# Fitting a helical minibinder to a putative pre-16S rRNA nuclease

A surface that mixes exposed hydrocarbon with carboxylates poses a double problem: a partner must cover the nonpolar groups without stranding the charges away from water. This site on a bacterial putative pre-16S rRNA nuclease was such a surface, with hydrophobic strand and loop residues bordered by acidic side chains.

Target sequence: MNILGIDYGKKRIGLAWVDTDLGVVLPFGQFQTSDFRLQIGELVEKEKVDKIVIGLPIGLDGKENENTKSVQVFVEELKEQIDLPIEFVDERFSSRQADAMGGTVSRDEKSAMVILSSYLEQSKQSK

Starting 74-residue minibinder: MSALEKLEALEKELREEKEKVGKKQQKKYENALHYVDFIKERVEGEEGISEADLEFYAMQVYEVLQKLKAARNQ

Predicted complex (target, then binder):
Amino acid sequence: MNILGIDYGKKRIGLAWVDTDLGVVLPFGQFQTSDFRLQIGELVEKEKVDKIVIGLPIGLDGKENENTKSVQVFVEELKEQIDLPIEFVDERFSSRQADAMGGTVSRDEKSAMVILSSYLEQSKQSK
Amino acid sequence: MSALEKLEALEKELREEKEKVGKKQQKKYENALHYVDFIKERVEGEEGISEADLEFYAMQVYEVLQKLKAARNQ
């Protein structure tokens, strides 16, 4: 299964990609948000994306804010263009993990990688 | 050795390893090679990428290659 991870920003979007059978999360570029709206349909088809996972920026206190609402609006716009499952990931820990990755790839790509890694980790929960 | 030379060596090894596996497994190697093409497009882009960024991408390709080779032992 091919999953595209998205770190939405008002101005820029970071992308990450994973083949779930390999489990290696890869940085997959960054875009201006306006350009991404034009390119997402072709990208999904070209890369044979099966699912989209998007970070949901909730405040550390667990309350929704204007950034949360912006992401939700963006997702509704995506649904008008694509017919894929779209799932949210809670971003409360993502920035710390992104800073810890090292390297010089864009922060937006690192954030998308953390979002996608968090999604994969949540799917493995067992006690 | 430059990051580009490392990436190109990894691409060559991906192509060689792909020929050693059955067609179902070849798709995973093809996905990895497609990712290499994505990186090369960034290298050839108008602004290019830094040597450090290219090194980071090459390290990710190396990790994918190692996982593909390990999966073959199953």

The binder's second and third helices lay across target L22, V24, L26, P27 and F28, with target D21, E47 and E109 nearby. Every structure and effect described here came from computational prediction, not measurement. Each round made substitutions in the current lead, the best design up to that point, and was judged against it. Residues belong to the binder unless marked as the target's.

## Round 1: Y35→M, F38→Y, K67→Q

In helix 2, Y35 lay against target L26 and F28 and hydrogen-bonded to the backbone of target P27, while F38 met target F28. K67, in helix 3, touched target V24. The variant was predicted to bind more weakly and was dropped. It could not be placed reliably on the target. Loss of the Y35 ring and hydroxyl was a plausible cause, though not an isolated one.

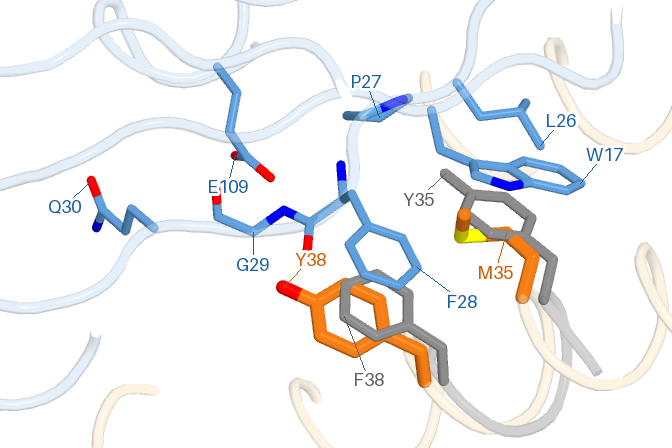
Y35→M and F38→Y near target L26, P27 and F28, with old side chains gray, new ones orange and target residues blue. The close-ups each come from a single predicted structure, whose polar contacts are dashed; only those that persist from model to model count as bonds in the text.

## Round 2: N31→W

N31, in helix 2, only grazed target W17 and D19. With tryptophan there, the modelled interaction got stronger, and the variant became the current lead. The indole rested against target W17, L26 and F28 and hydrogen-bonded to target E47. A broad nonpolar ring bearing a hydrogen-bond donor probably suited this mixed patch.

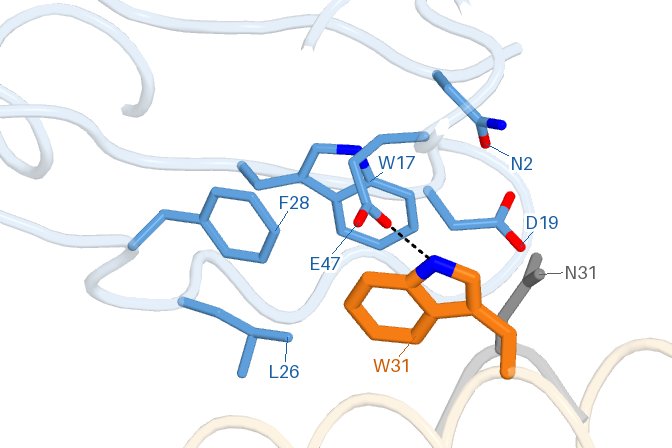
N31→W among target W17, D19, L26, F28 and E47.

## Round 3: H34→R, F56→Y, Y57→R, Q60→L

H34, in helix 2, hydrogen-bonded to target E47. Along helix 3, F56 contacted target P27, V105 and M113; Y57 touched target P27 and hydrogen-bonded to target E109; and Q60 skimmed target V24 through P27. Predicted binding tightened, and all four substitutions were carried forward.

R34 formed a salt bridge with target E47, despite the nearby positive charge of target K46. R57 paired with target E109 and hydrogen-bonded to the target P27 backbone. L60 settled onto target L26 and P27, whereas Y56 retained only target V105. W31 shifted from target F28 and E47 toward target V18, D19 and L22. Charge pairing and added nonpolar contact may both have contributed.

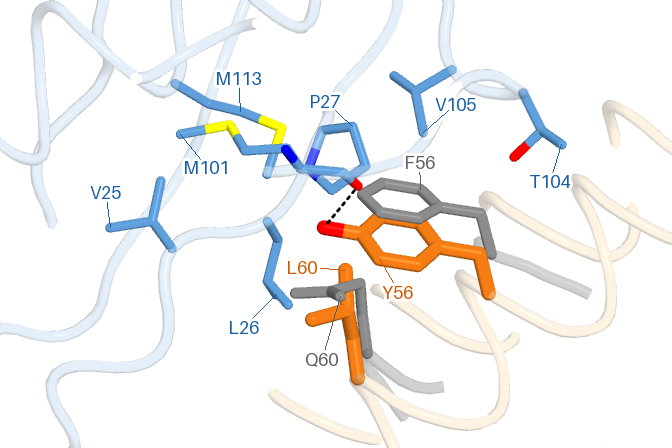
F56→Y and Q60→L beside target L26, P27, V105 and M113.

## Round 4: S2→T

S2 sat in a loop at the binder's amino terminus, with no lasting target contact. The modelled interaction was essentially unchanged, and serine stayed. Threonine was equally remote from the interface.

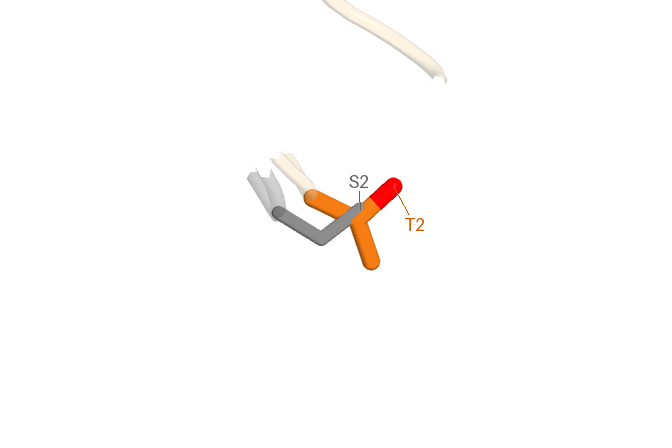
S2→T, with no target residue near enough to show.

## Round 5: R34→E, A52→G, E63→Q, L68→Y

R34 paired with target E47. In helix 3, A52 brushed target T104, E63 touched target V24, and L68 met target L22. This combination weakened the modelled interaction and was set aside. The helix 3 positions kept their partners, but E34 lost steady contact with the target, and K28 lost its salt bridge to target D21. Repulsion between E34 and target E47 was a likely contributor.

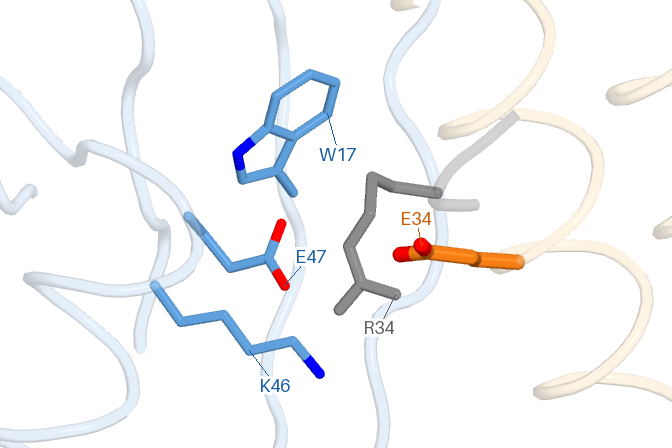
R34→E near target W17, K46 and E47.

## Round 6: F38→M, R57→E, L60→Y, K67→Q

F38 covered target F28 and G29, R57 engaged target P27 and E109, L60 lay on target L26 and P27, and K67 reached target L22 and V24. The variant was predicted to bind far more weakly and was discarded. No dependable bound arrangement emerged. A carboxylate facing target E109, or crowding at position 60, might have been responsible.

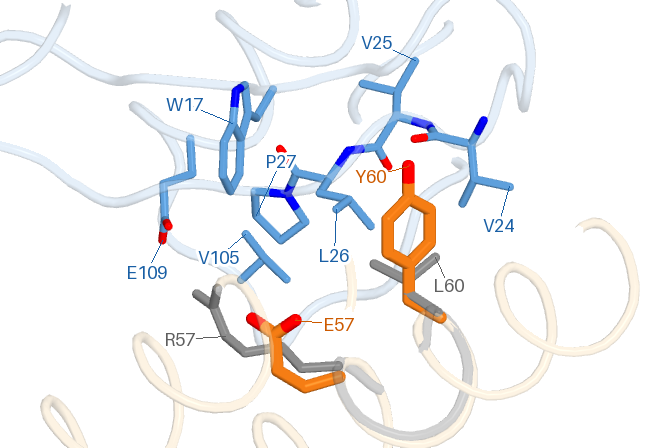
R57→E and L60→Y, superimposed on the earlier design's pose, near target L26, P27 and E109.

## Round 7: D53→E

D53, early in helix 3, rested against T104 in a target loop. Lengthening it by a methylene tightened predicted binding, and E53 entered the current lead. It still touched target T104. Elsewhere, R34 no longer sat close to the charge of target K46, and R57 lost its packing against target P27. These shifts did not clearly explain the gain.

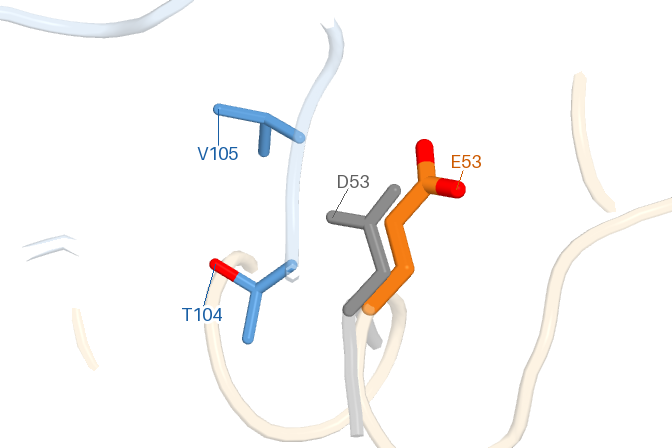
D53→E beside target T104 and V105.

## Round 8: Q25→L, W31→N, E53→D, L68→I

Q25, in helix 2, had no regular target partner. W31 by then spread across target W17, V18, D19, L22 and L26 and hydrogen-bonded to target N2. E53 touched target T104, and L68 target L22. The modelled interaction grew stronger, so all four substitutions were kept, returning positions 31 and 53 to their starting residues.

N31 contacted only target W17, D53 and I68 kept the same partners, and L25 stayed off the target. K28 gained contact with target L22, and R57 regained its packing on target P27. The cause was unclear, but two previously helpful substitutions proved dispensable in this combination.

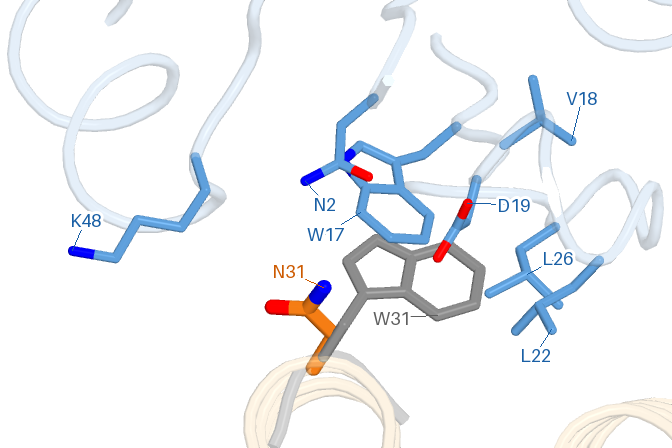
W31→N among target N2, W17, D19, L22 and L26.

## Round 9: R34→F, D53→E, R57→Y, L60→F

R34 and R57 formed salt bridges with target E47 and E109, respectively, and hydrogen bonds to the target backbone. D53 touched target T104, and L60 target L26 and P27. Predicted binding fell sharply, and the current lead stood. F34 lay against target F28, K46 and E47, Y57 hydrogen-bonded to target E109, and F60 additionally reached target M113. The added aromatic surface apparently could not repay the lost charge pairs.

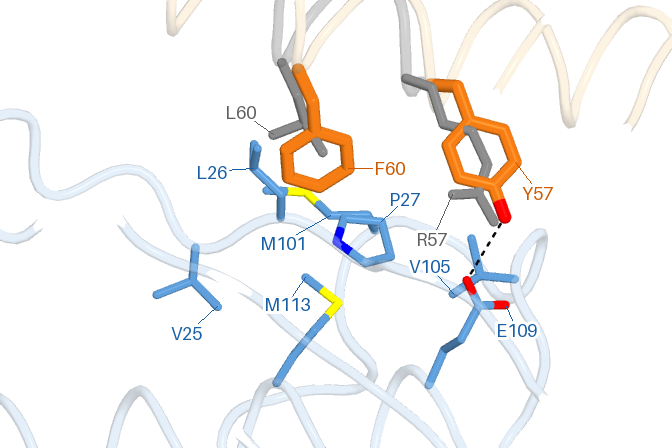
L60→F and R57→Y near target L26, P27, E109 and M113.

## Round 10: A52→Y

A52 made only glancing contact with target T104. Tyrosine left predicted binding about level and was not adopted. Its ring did lie against target T104, but extra contact at this edge seemed to be worth little.

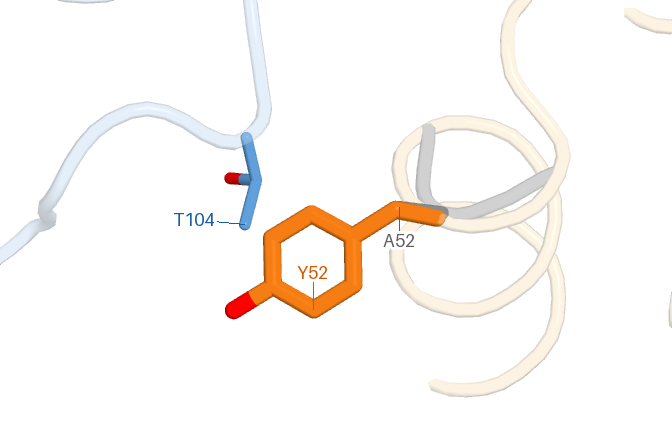
A52→Y beside target T104.

## Round 11: L14→A, A71→L, R72→A

Neither L14 in helix 1 nor A71 and R72 at the end of helix 3 consistently touched the target. The variant was predicted to bind more tightly and became the current lead. L71 just reached target D21 and L22, while both alanines remained off the interface. So little new contact did not explain the result; an indirect effect on the helical bundle was possible.

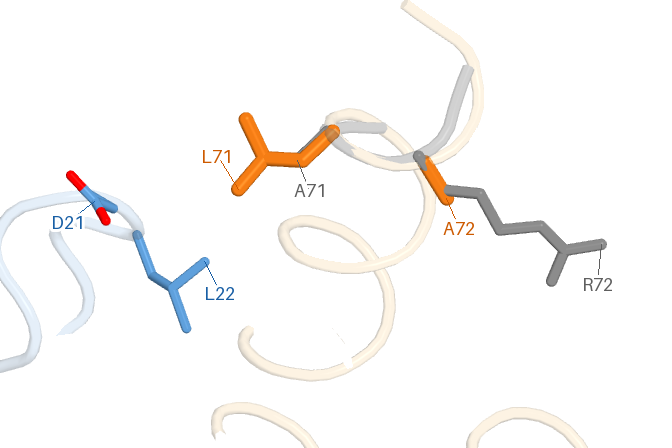
A71→L and R72→A near target D21 and L22.

## Round 12: R34→F, Y35→W, R42→I, L71→V

In helix 2, R34 paired with target E47, Y35 engaged target L26 through F28, and R42 paired with target E109. L71 grazed target D21 and L22. The modelled interaction became much weaker, and nothing was retained. W35 preserved the tyrosine's contacts, and V71 resembled L71. However, both salt bridges disappeared, as did the R57 hydrogen bond to target P27. These polar losses probably outweighed the new packing by F34.

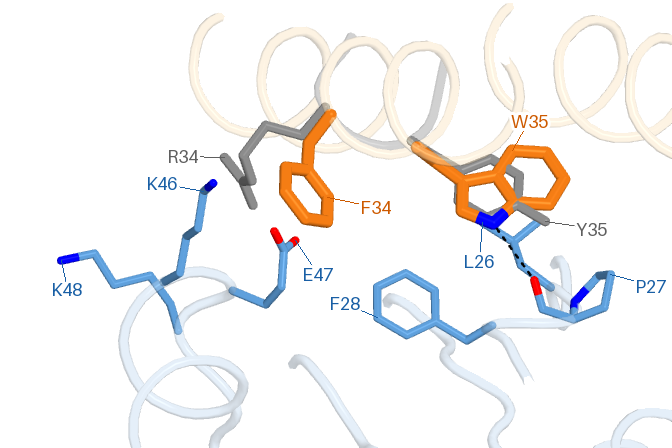
Y35→W and R34→F against target L26, P27, F28, K46 and E47.

## Round 13: E63→Q

E63 leaned on target V24. Removing its charge made no appreciable difference to predicted binding, and glutamate remained. Q63 made the same contact, which presumably relied on the methylenes common to both side chains.

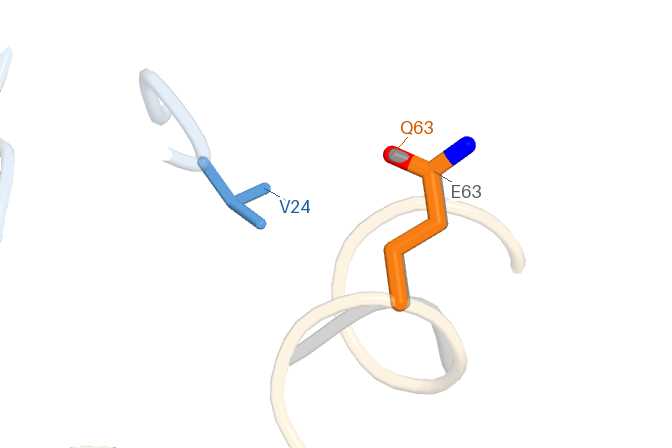
E63→Q beside target V24.

## Round 14: R34→V

R34 combined a salt bridge to target E47 with a hydrogen bond to the target K46 backbone. This substitution alone made predicted binding far weaker and was rejected. Short and uncharged, valine scarcely reached target E47 and made neither bond. The result suggested that losing R34 had also contributed in rounds 5, 9 and 12.

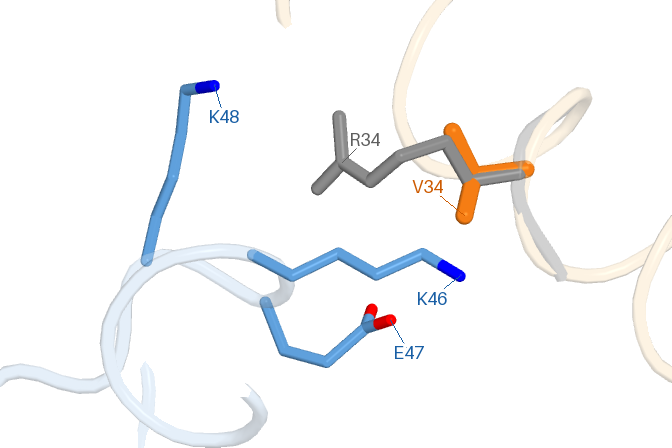
R34→V near target K46, E47 and K48.

## Round 15: R42→V

R42 formed a salt bridge with target E109. With valine in its place, the modelled interaction held roughly steady, and the current lead was unchanged. V42 had no stable target contact, while F38 gained contact with target G29. This salt bridge appeared expendable, perhaps because R57 already paired with the same carboxylate.

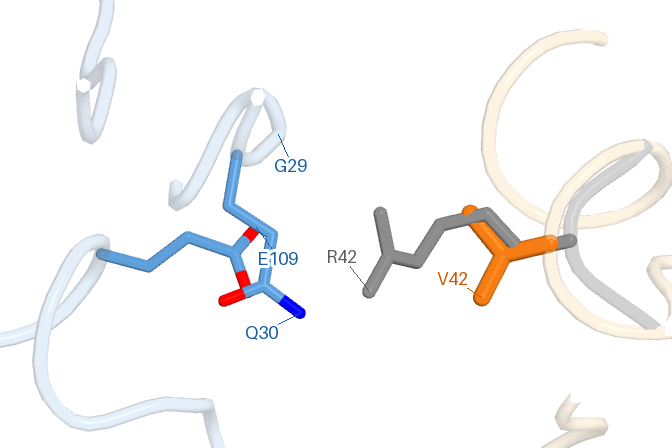
R42→V near target G29, Q30 and E109.

## Round 16: R42→K, A52→L, R57→W, E63→K

R42 and R57 shared target E109, and R57 also bonded to the target P27 backbone. A52 brushed target T104, and E63 touched target V24. Much weaker predicted binding ruled this variant out. W57 still lay on target P27 but made neither polar bond, K42 and K63 hardly reached their partners, and L52 had none. Leaving target E109 without any salt bridge was a likely cost.

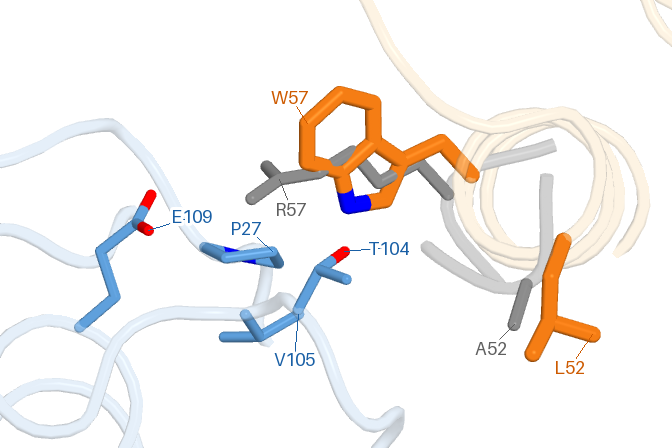
R57→W and A52→L near target P27, T104, V105 and E109.

## Round 17: N31→E, R34→K, R42→Y, L71→Y

N31 touched target W17, R34 held target K46 and E47, R42 paired with target E109, and L71 skimmed target D21 and L22. The variant was predicted to bind more weakly and was not kept. Y42 hydrogen-bonded to target E109, and Y71 made fuller contact with the target loop. However, K34 kept only the backbone hydrogen bond, E31 approached the like charge of target D19, and R57 lost its hydrogen bond to target P27. Any of these three changes could have hurt.

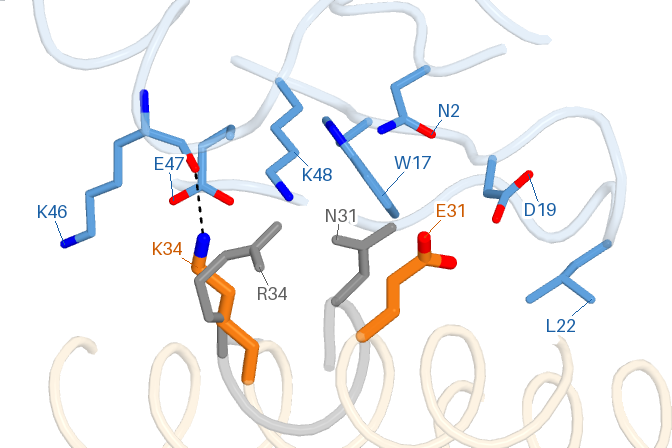
N31→E and R34→K among target W17, D19, K46 and E47.

## Round 18: R34→K, F38→Y, Y56→M, V64→I

R34 engaged target K46 and E47, and F38 target F28. In helix 3, Y56 covered target T104 and V105, and V64 target V24. The modelled interaction weakened greatly, leaving the current lead in place. This time K34 kept the salt bridge but lost the backbone bond, hinting that arginine's branched head was better able to make both. Y38 traded packing on target F28 for a hydrogen bond to the target G29 backbone, M56 retained only target V105, and I64 added target L26. Lost aromatic packing may also have mattered.

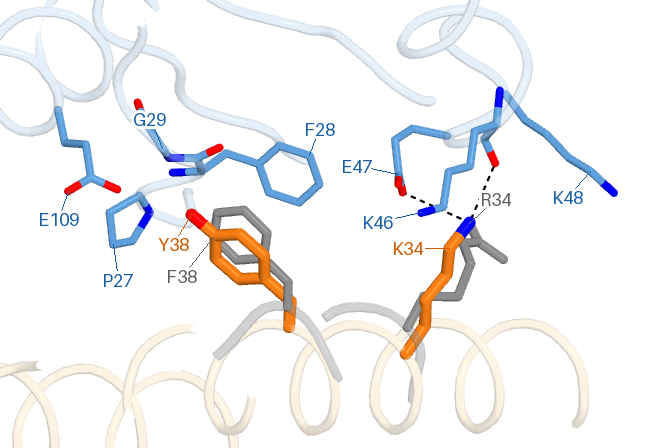
F38→Y and R34→K near target F28, G29, K46 and E47.

## Round 19: F38→M, L60→P, E63→R, V64→H

F38 met target F28, L60 lay over target L26 and P27, and E63 and V64 flanked target V24. The variant was predicted to bind much more weakly and was dropped. M38 and R63 kept their partners, but H64 moved to target L22, P60 only grazed target V24 and L26, and R57 let go of target P27. Proline, which lacks a backbone NH, may have distorted helix 3 besides removing the leucine's contacts.

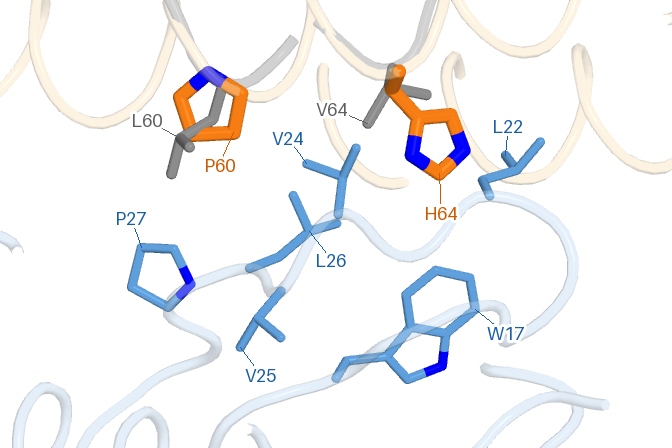
L60→P and V64→H near target L22, V24, L26 and P27.

## The resulting design and the target's preferences

The best design was the one from round 11, predicted to bind far more tightly than the start. It carried L14→A, Q25→L, H34→R, F56→Y, Y57→R, Q60→L, L68→I, A71→L and R72→A.

Final sequence: MSALEKLEALEKEAREEKEKVGKKLQKKYENALRYVDFIKERVEGEEGISEADLEYRAMLVYEVLQKIKALANQ

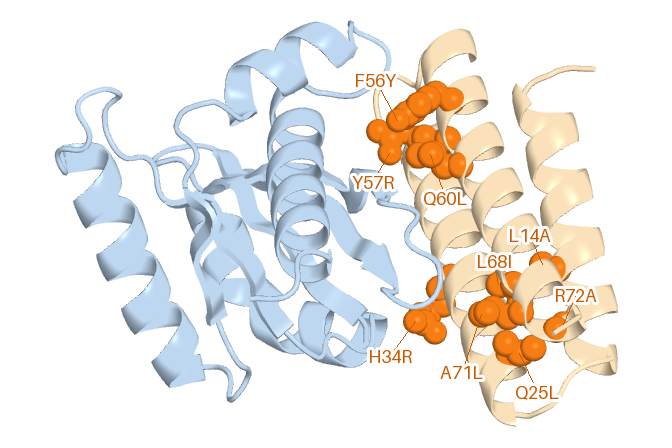
The final complex, with the target pale blue, the binder pale orange and side chains that differ from the start as orange spheres.

The predictions favored a nonpolar center flanked by arginines that each reached both a target carboxylate and the target backbone. The evidence was clearest for R34, facing target K46 and E47, where a single substitution tested it. R57, facing target P27 and E109, was supported only by combined substitutions. K28 added salt bridges to target D19 and D21 but was never varied.

In the center, the favored design placed aromatic Y35 and F38 on target F28 and aliphatic L60 on target L26 and P27. V64 and I68 covered target V24 and L22, and Y56 lay over target T104 and V105, although none of these binder positions was tested alone. Positions 42, 52 and 63 each tolerated a substitution, and the merits of the residues at 31 and 53 may have depended on context.

The predictions disfavored replacing R34 or R57, and went against combinations that set acids opposite target D19, E47 or E109 or put proline within helix 3. They favored keeping those two arginines around the hydrophobic contacts over exchanging them for more aromatic surface.